Engineer: The target is a pentapeptide repeat-containing protein from Streptomycetaceae.

Target sequence: MAATTMSKETIAHTKLGGSQTLGDADLTGCTFKGGTLAQYEDPAFGLRVHDVTLRDCRTAPFVLHGIEFRNIAVDRLTCGARLTPRACVFQHVTLSGAMPDLMLMPAHSSLSAEVQEAFAAGAEHYYKDVDWALDISQGTFKDAEFSGVPGHLVKRDPATQFLLHRSSAEHADTEGLSDRARSYLAKARKHRFDSIVIVAPTRSKYFDAVLADLEDLRTRGLAE

Starting minibinder: MIKTFKEYVETLTEDQKEYLEVFKKEMDDYTDEELENLEGEDLEYYIDEFEEDLMFVDLVKNN

Folding the sequences together gives this model.
């Protein structure tokens, strides 16, 4: 059966939780009024967004928590706020063209420490069988953070998208580094996985400064 | 109409103020001084982002 195909439609405020699958959709020029796609009961990610293609879409913010994104292609997406997927996992997700501000985050801090840890452990388990999670190599960003995804599972453009290893960061001599470069090493040290991707965001006014700091790390053998 | 971050904070409950401090540290977009100087669309953006995050808190409380 063909996927649901929509063009230039407005998608009503959406509220979904629990163990559900949303997807099998090909949407172009659509506007999402936002909503809530969230669960916190299943650290094996029973809320699923699978098999979705978005092109030239706009969205109001979504509350995003505890989701498996799988087989997703997003080409040019606009949002009026930063998207903050919390406790989400990714398999075969491609981001291309201009992306909204994006910050991947751990499980929500209002949940118990036990639940937060269950989701973190769930992500570790999930990624054991994933060959790649995200392809951001063709994406452009103003602000983007890809914490909580193993850096080696991210396809990247090495010109502006850097790979840092936790082991290198733990043993790094930080003398002479800027505060920003030190913060990137700290992110790698604190990362749940052995590596992390740090983006020099090409659409940011700080692009040149961020790029210079990341290139300095690469020159020192602390980033790829 | 809320014009300043300080005015916004005065509308919050004590529990919401405590969570706001967590939110500030997690997002790490602004210093406290920078927050007090936000105006117009930048202030509205920040408030909207925080209120969206608070919707998750309400979801948890209602279970």
């Amino acid at each position: 059966m063909a996927a649901t195909t929509m063009s230039k439609e407005t998608i009503a405020h959406t509220k979904l939780g629990g163990s559900q699958t949303l997807g099998d959709a090909d949407l172009t020029g659509c506007t999402f009024k936002g909503g809530t796609l969230a669960q916190y009961e299943d650290p094996a990610f029973g809320l699923r967004v699978h098999d979705v293609t978005l092109r030239d879409c706009r969205t109001a913010p979504f509350v995003l928590h505890g989701i498996e994104f799988r087989n997703i292609a997003v080409d040019r997406l606009t949002c009026g706020a930063r998207l903050t997927p919390r406790a989400c996992v990714f398999q075969h997700v491609t981001l291309s063209g201009a992306m909204p501000d994006l910050m991947l985050m751990p499980a929500h801090s209002s949940l118990s420490a036990e639940v937060q840890e269950a989701f973190a452990a769930g992500a570790e388990h999930y990624y054991k069988d994933v060959d790649w999670a995200l392809d951001i190599s063709q994406g452009t960003f103003k602000d983007a953070e890809f914490s909580g995804v193993p850096g080696h599972l991210v396809k990247r453009d090495p010109a502006t998208q850097f790979l840092l290893h936790r082991s290198s960061a733990e043993h790094a001599d930080t003398e002479g580094l800027s505060d920003r470069a030190r913060s990137y090493l700290a992110k790698a040290r604190k990362h749940r996985f052995d590596s992390i991707v740090i983006v020099a965001p090409t659409r940011s006014k700080y692009f040149d400064a961020v790029l210079a700091d990341l290139e300095d790390l690469r020159t020192r053998g602390l980033a790829e | 109409m809320i014009k300043t971050f300080k005015e916004y904070v005065e509308t919050l409950t004590e529990d919401q103020k405590e969570y706001l401090e967590v939110f500030k540290k997690e997002m790490d977009d602004y210093t406290d001084e920078e927050l007090e100087n936000l105006e117009g669309e930048d202030l509205e953006y920040y408030i909207d982002e925080f209120e969206e995050d608070l919707m998750f808190v309400d979801l948890v409380k209602n279970n």

Analyst: All structures and binding outcomes here are predictions, with no measurements behind them.

Engineer: Where does the binder variant with Y19->Q and E52->W land relative to the start?

Analyst: Below it in predicted binding, so the start remains the baseline. Y19 packs against and hydrogen-bonds to target H108, while Q19 makes no lasting contact. W52 still rests on target P61, F62 and V63 but loses the glutamate's backbone hydrogen bonds. Binder F56 and N63 also lose contact with target A38 and Y40, respectively. Either mutation could be responsible.

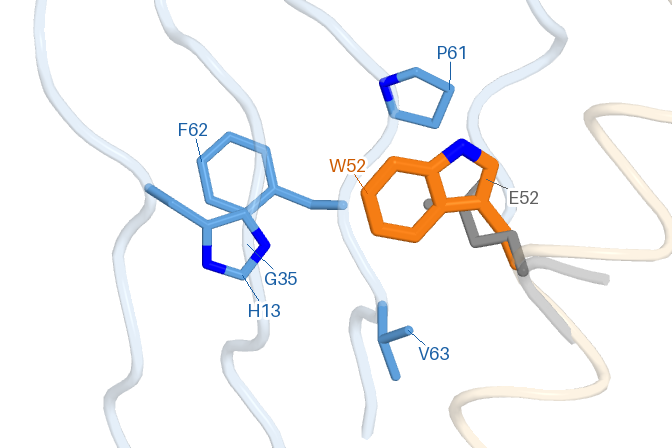
E52->W near target P61, F62 and V63, with the old side chain gray, the new one orange and target residues blue. In every panel, a dashed line is a polar contact in that particular model; a bond that most other predictions lack is treated as absent in the text.

Engineer: I'm worried D53->E might wreck binding. Should I be?

Analyst: Yes, binding is predicted to worsen sharply. D53 forms a salt bridge with target R86 and a hydrogen bond with target H108. Glutamate keeps the charge, so its extra methylene may push the carboxylate out of position, though the variant has no reliable bound structure to check.

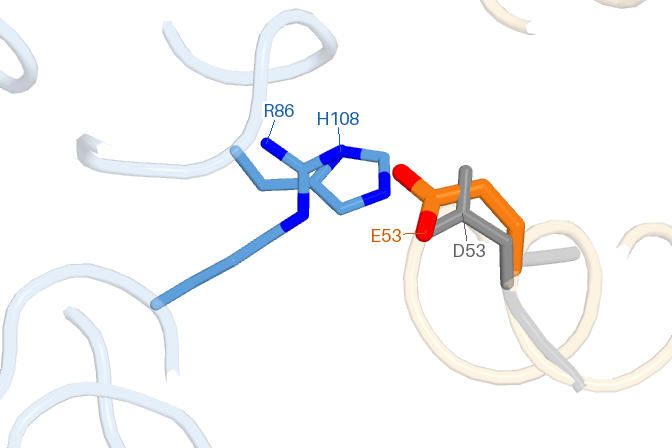
D53->E overlaid on the baseline pose, beside target R86 and H108.

Engineer: Would you expect M27->Y to loosen the binder's hold?

Analyst: Yes, the modelled hold loosens greatly, and the binder's placement becomes uncertain. M27 nestles against target M103 and M105. A rigid phenol ring plausibly fits there less well than a flexible methionine.

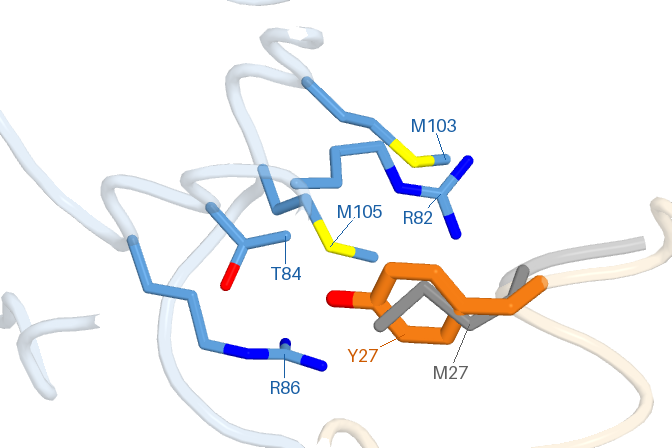
M27->Y overlaid on the baseline pose, near target M103 and M105.

Engineer: How does E49->D with F56->Y compare with the baseline?

Analyst: It is predicted to fall far below, with no dependable pose. E49 makes a salt bridge to target R82, and F56 sits among target A38, Y40, V63, H65, H108 and L111. Burying a hydroxyl there could be costly, but the shorter acid may also contribute.

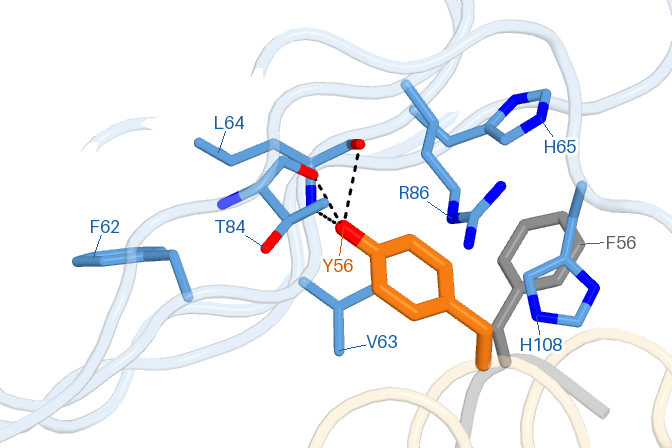
F56->Y among target V63, H65 and H108.

Engineer: Should I worry about Y19->K with E26->G?

Analyst: Yes, expected binding is much weaker, and no clear complex emerges. The mutations remove the ring lying on target H108 and the glutamate that pairs with target R86 and leans on target M105. Glycine may also destabilize the binder's second helix.

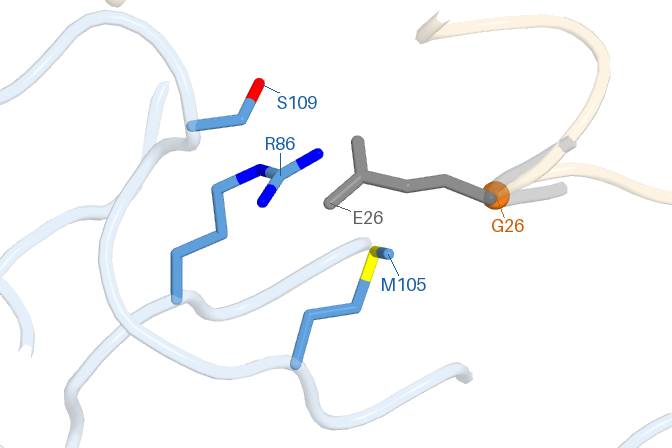
E26->G placed on the baseline pose, with target R86, M105 and S109.

Engineer: Would D53->Q with F56->H loosen the hold?

Analyst: Yes, severely in the prediction. Glutamine lacks the charge that D53 offers target R86, and histidine is smaller and more polar than the phenylalanine covering target V63 and its neighbors. Both could hurt, but the new contacts can't be established.

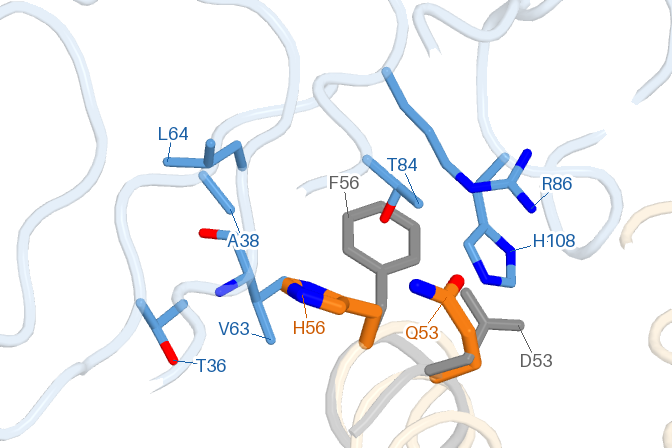
F56->H and D53->Q placed on the baseline pose, near target V63, R86 and H108.

Engineer: Where does Y45->H with E52->W land?

Analyst: Far below the baseline in computed binding, without a trustworthy pose. Y45 lies against target G80 and A81 and hydrogen-bonds to the backbone of target R82, while E52 lies along target P61 to V63. Both variants containing W52 fare worse, which casts suspicion on its bulk, but neither isolates it.

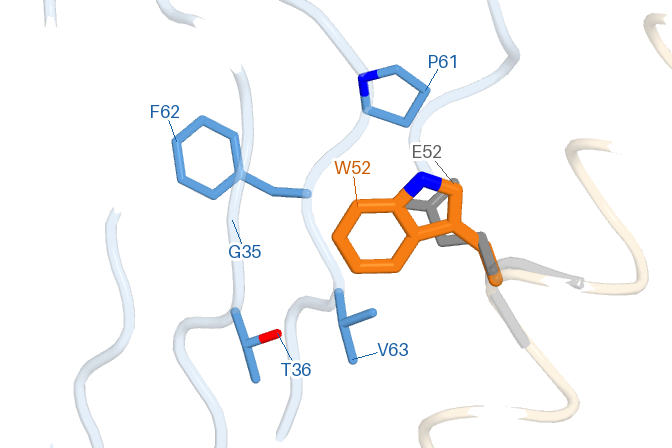
E52->W superimposed on the baseline pose, beside target P61, F62 and V63.

Engineer: Is there reason to fear Y45->K with E49->N?

Analyst: No, the pair is predicted to enhance binding, and it becomes the baseline. K45 keeps only the tyrosine's packing against target G80. N49 trades the salt bridge with target R82 for a hydrogen bond to that residue's backbone. A short, neutral amide may suit this loop better, although the credit can't be divided between the mutations.

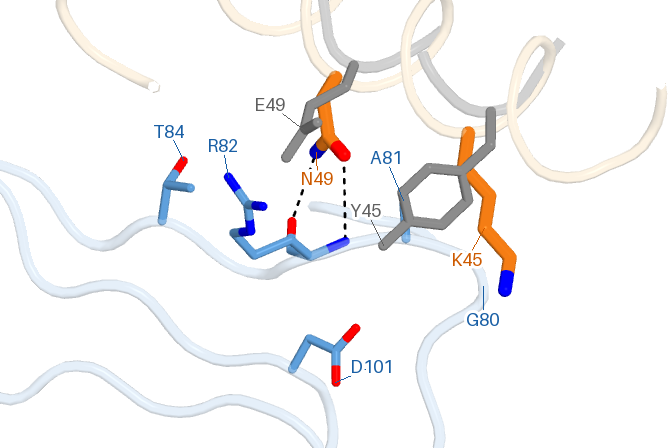
Y45->K and E49->N beside target G80, A81 and R82.

Engineer: Would you expect E26->N with F56->K to weaken this new baseline's grip?

Analyst: Yes, the predicted grip is far weaker, with no settled binding mode. Asparagine can't replace the salt bridge from E26 to target R86. Lysine would put a charge where the F56 ring meets nonpolar target residues such as V63 and L111.

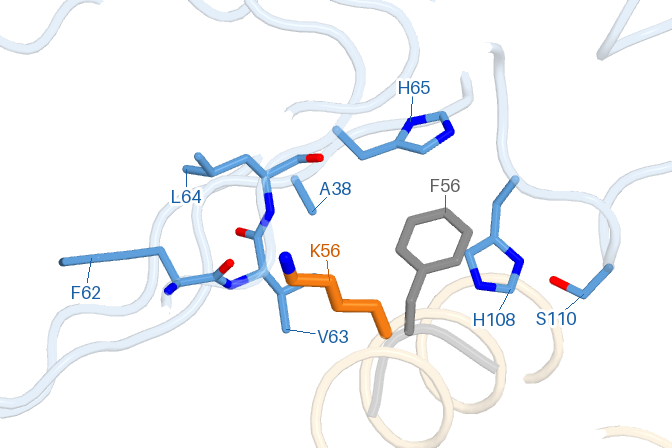
F56->K superimposed on the baseline pose, among target A38, V63, H65 and H108.

Engineer: And where does E26->N land alone?

Analyst: Below the baseline, by prediction. N26 keeps a hydrogen bond that E26 makes to target S109 but loses the salt bridge to target R86 and the packing on target M105, which likely explains the drop. The steeper fall of the previous variant suggests that F56->K does harm of its own.

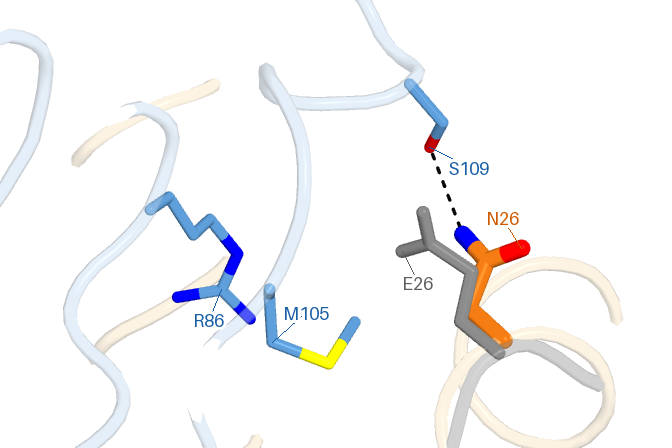
E26->N with target R86, M105 and S109.

Engineer: I'm worried F23->Y might spoil binding. Should I be?

Analyst: No, binding is expected to improve, and Y23 joins the baseline. F23 has no persistent target contact, and Y23 only grazes target R82. Binder M27 also regains packing against target M103. The hydroxyl may subtly shift how the second helix sits, but the contacts don't fully explain the gain.

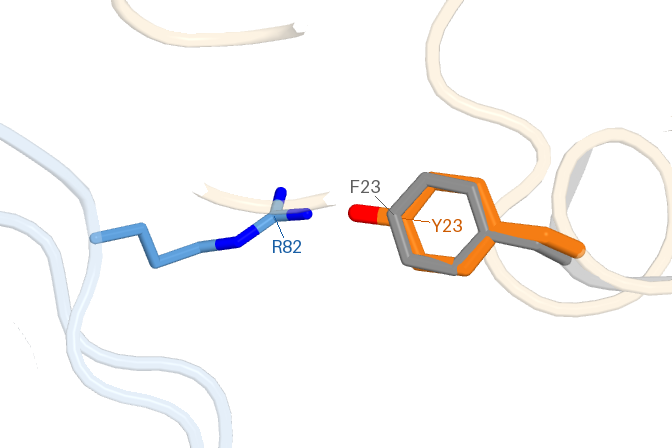
F23->Y beside target R82.

Engineer: Would E26->D with F56->Y loosen the hold?

Analyst: Yes, the computed hold is much looser, and the pose is unresolved. Aspartate shortens the reach toward target R86 and M105, while tyrosine adds a hydroxyl to the ring against target V63 and H65. This is another large drop involving Y56, again alongside a second mutation.

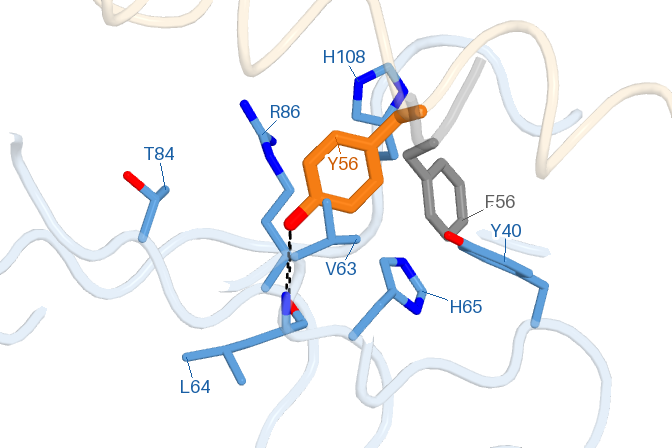
F56->Y near target Y40, V63, H65 and H108.

Engineer: Where does Y19->F with V22->L fall relative to the baseline?

Analyst: Far below it in predicted binding. Phenylalanine lacks the hydroxyl that lets Y19 hydrogen-bond to target H108. V22 only brushes target S109, and a larger leucine might crowd that loop. Without a credible pose, both explanations remain guesses.

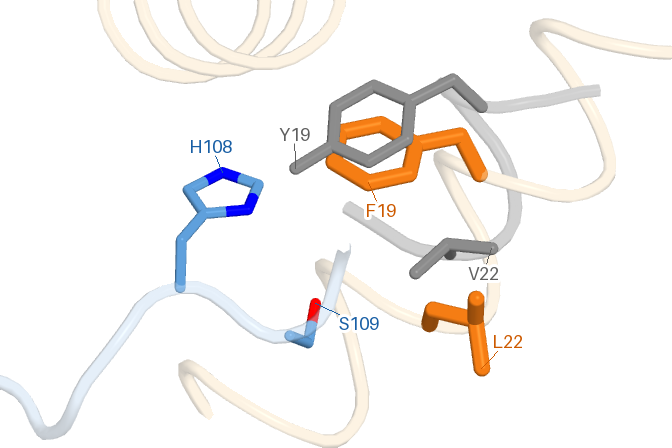
Y19->F and V22->L overlaid on the baseline pose, beside target H108 and S109.

Engineer: Should E26->D with M27->L concern me?

Analyst: Yes, binding is predicted to worsen. D26 keeps the salt bridge to target R86, and L27 still meets target M103, but both lose contact with target M105. That suggests length matters here as well as charge and hydrophobicity.

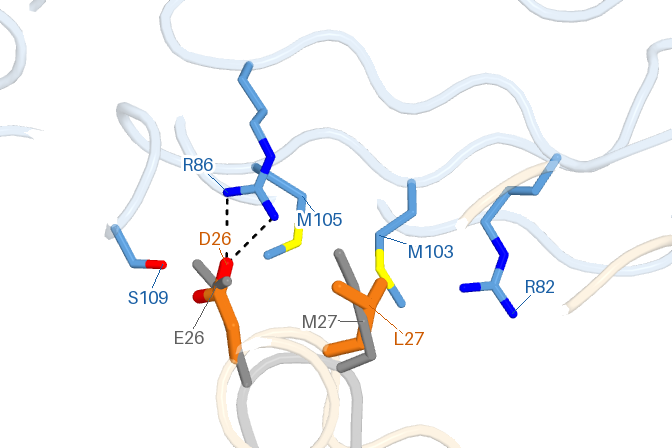
M27->L and E26->D near target R86, M103 and M105.

Engineer: Do you expect N49->D with L59->F to slacken the grip?

Analyst: Yes, the modelled grip weakens greatly. D49 swaps the backbone hydrogen bond to target R82 for a salt bridge, while binder D29 loses its own bridge to that arginine. F59 presses on target T36, A38 and Y40, where L59 only skims the last two, and binder F56 loses target A38. Binder Y23, K45 and D53 gain polar contacts, so the cause is unclear, but the new side chains may displace more useful interactions.

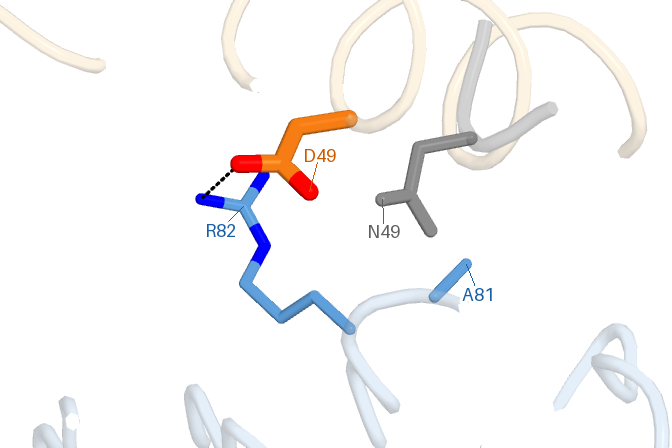
N49->D beside target A81 and R82.

Engineer: Where does E52->V with M55->E land?

Analyst: Above the baseline in predicted binding, so both mutations are kept. V52 packs against target P61 and V63, giving up the glutamate's contact with target F62 and its backbone hydrogen bond to target V63. E55 rests on V63 as the methionine does. A compact nonpolar side chain may suit this patch, but E55 could equally supply the gain.

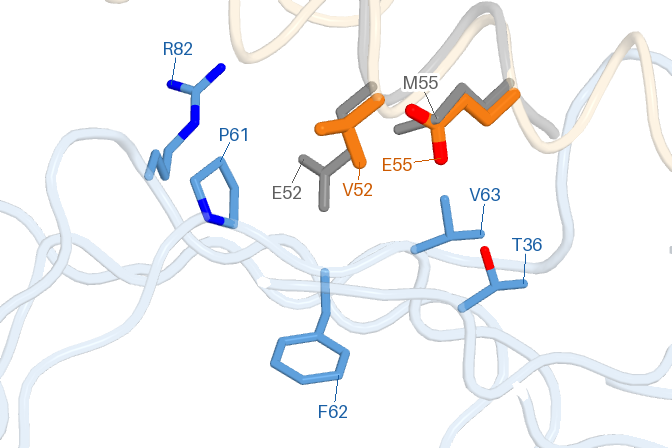
E52->V and M55->E near target P61, F62 and V63.

Engineer: Which design is best overall?

Analyst: The one carrying F23->Y, Y45->K, E49->N, E52->V and M55->E, which is predicted to bind far better than the start and has a confidently modelled interface.

Its sequence: MIKTFKEYVETLTEDQKEYLEVYKKEMDDYTDEELENLEGEDLEKYIDNFEVDLEFVDLVKNN

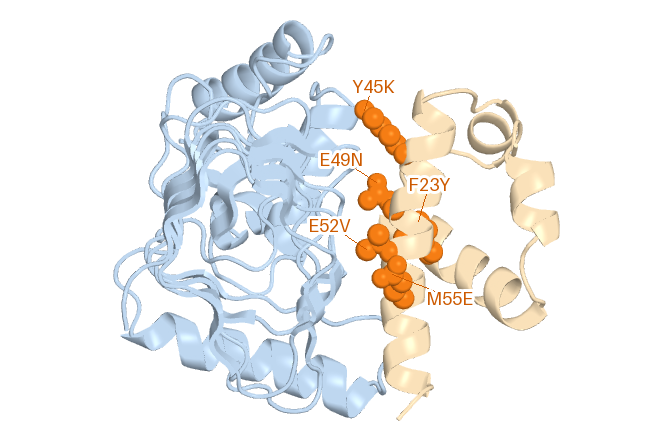
The final complex, with the target pale blue, the binder pale orange and side chains that differ from the start as orange spheres.

Engineer: What does this target want from a binder?

Analyst: On the binder's fourth helix, the predictions favor phenylalanine at 56 for the patch around target V63 and H65, and a short acid at 53 for target R86 and H108. Binder V60 extends the packing to target Y40 and L111. On the second helix, they favor Y19 against target H108, tyrosine at 23, and the long E26 and flexible M27, which together cover target R86, M103 and M105.

They also favor two binder pairs: K45 with N49 along the target's G80 to R82 loop, and V52 with E55 around target P61 and V63.

They argue most directly against lengthening binder D53, putting tyrosine at 27, replacing E26 with asparagine, or placing lysine at 56. With less certainty, because the mutations come in pairs, they also disfavor polar rings at 56, tryptophan at 52, aspartate at 26 or 49, and replacing Y19.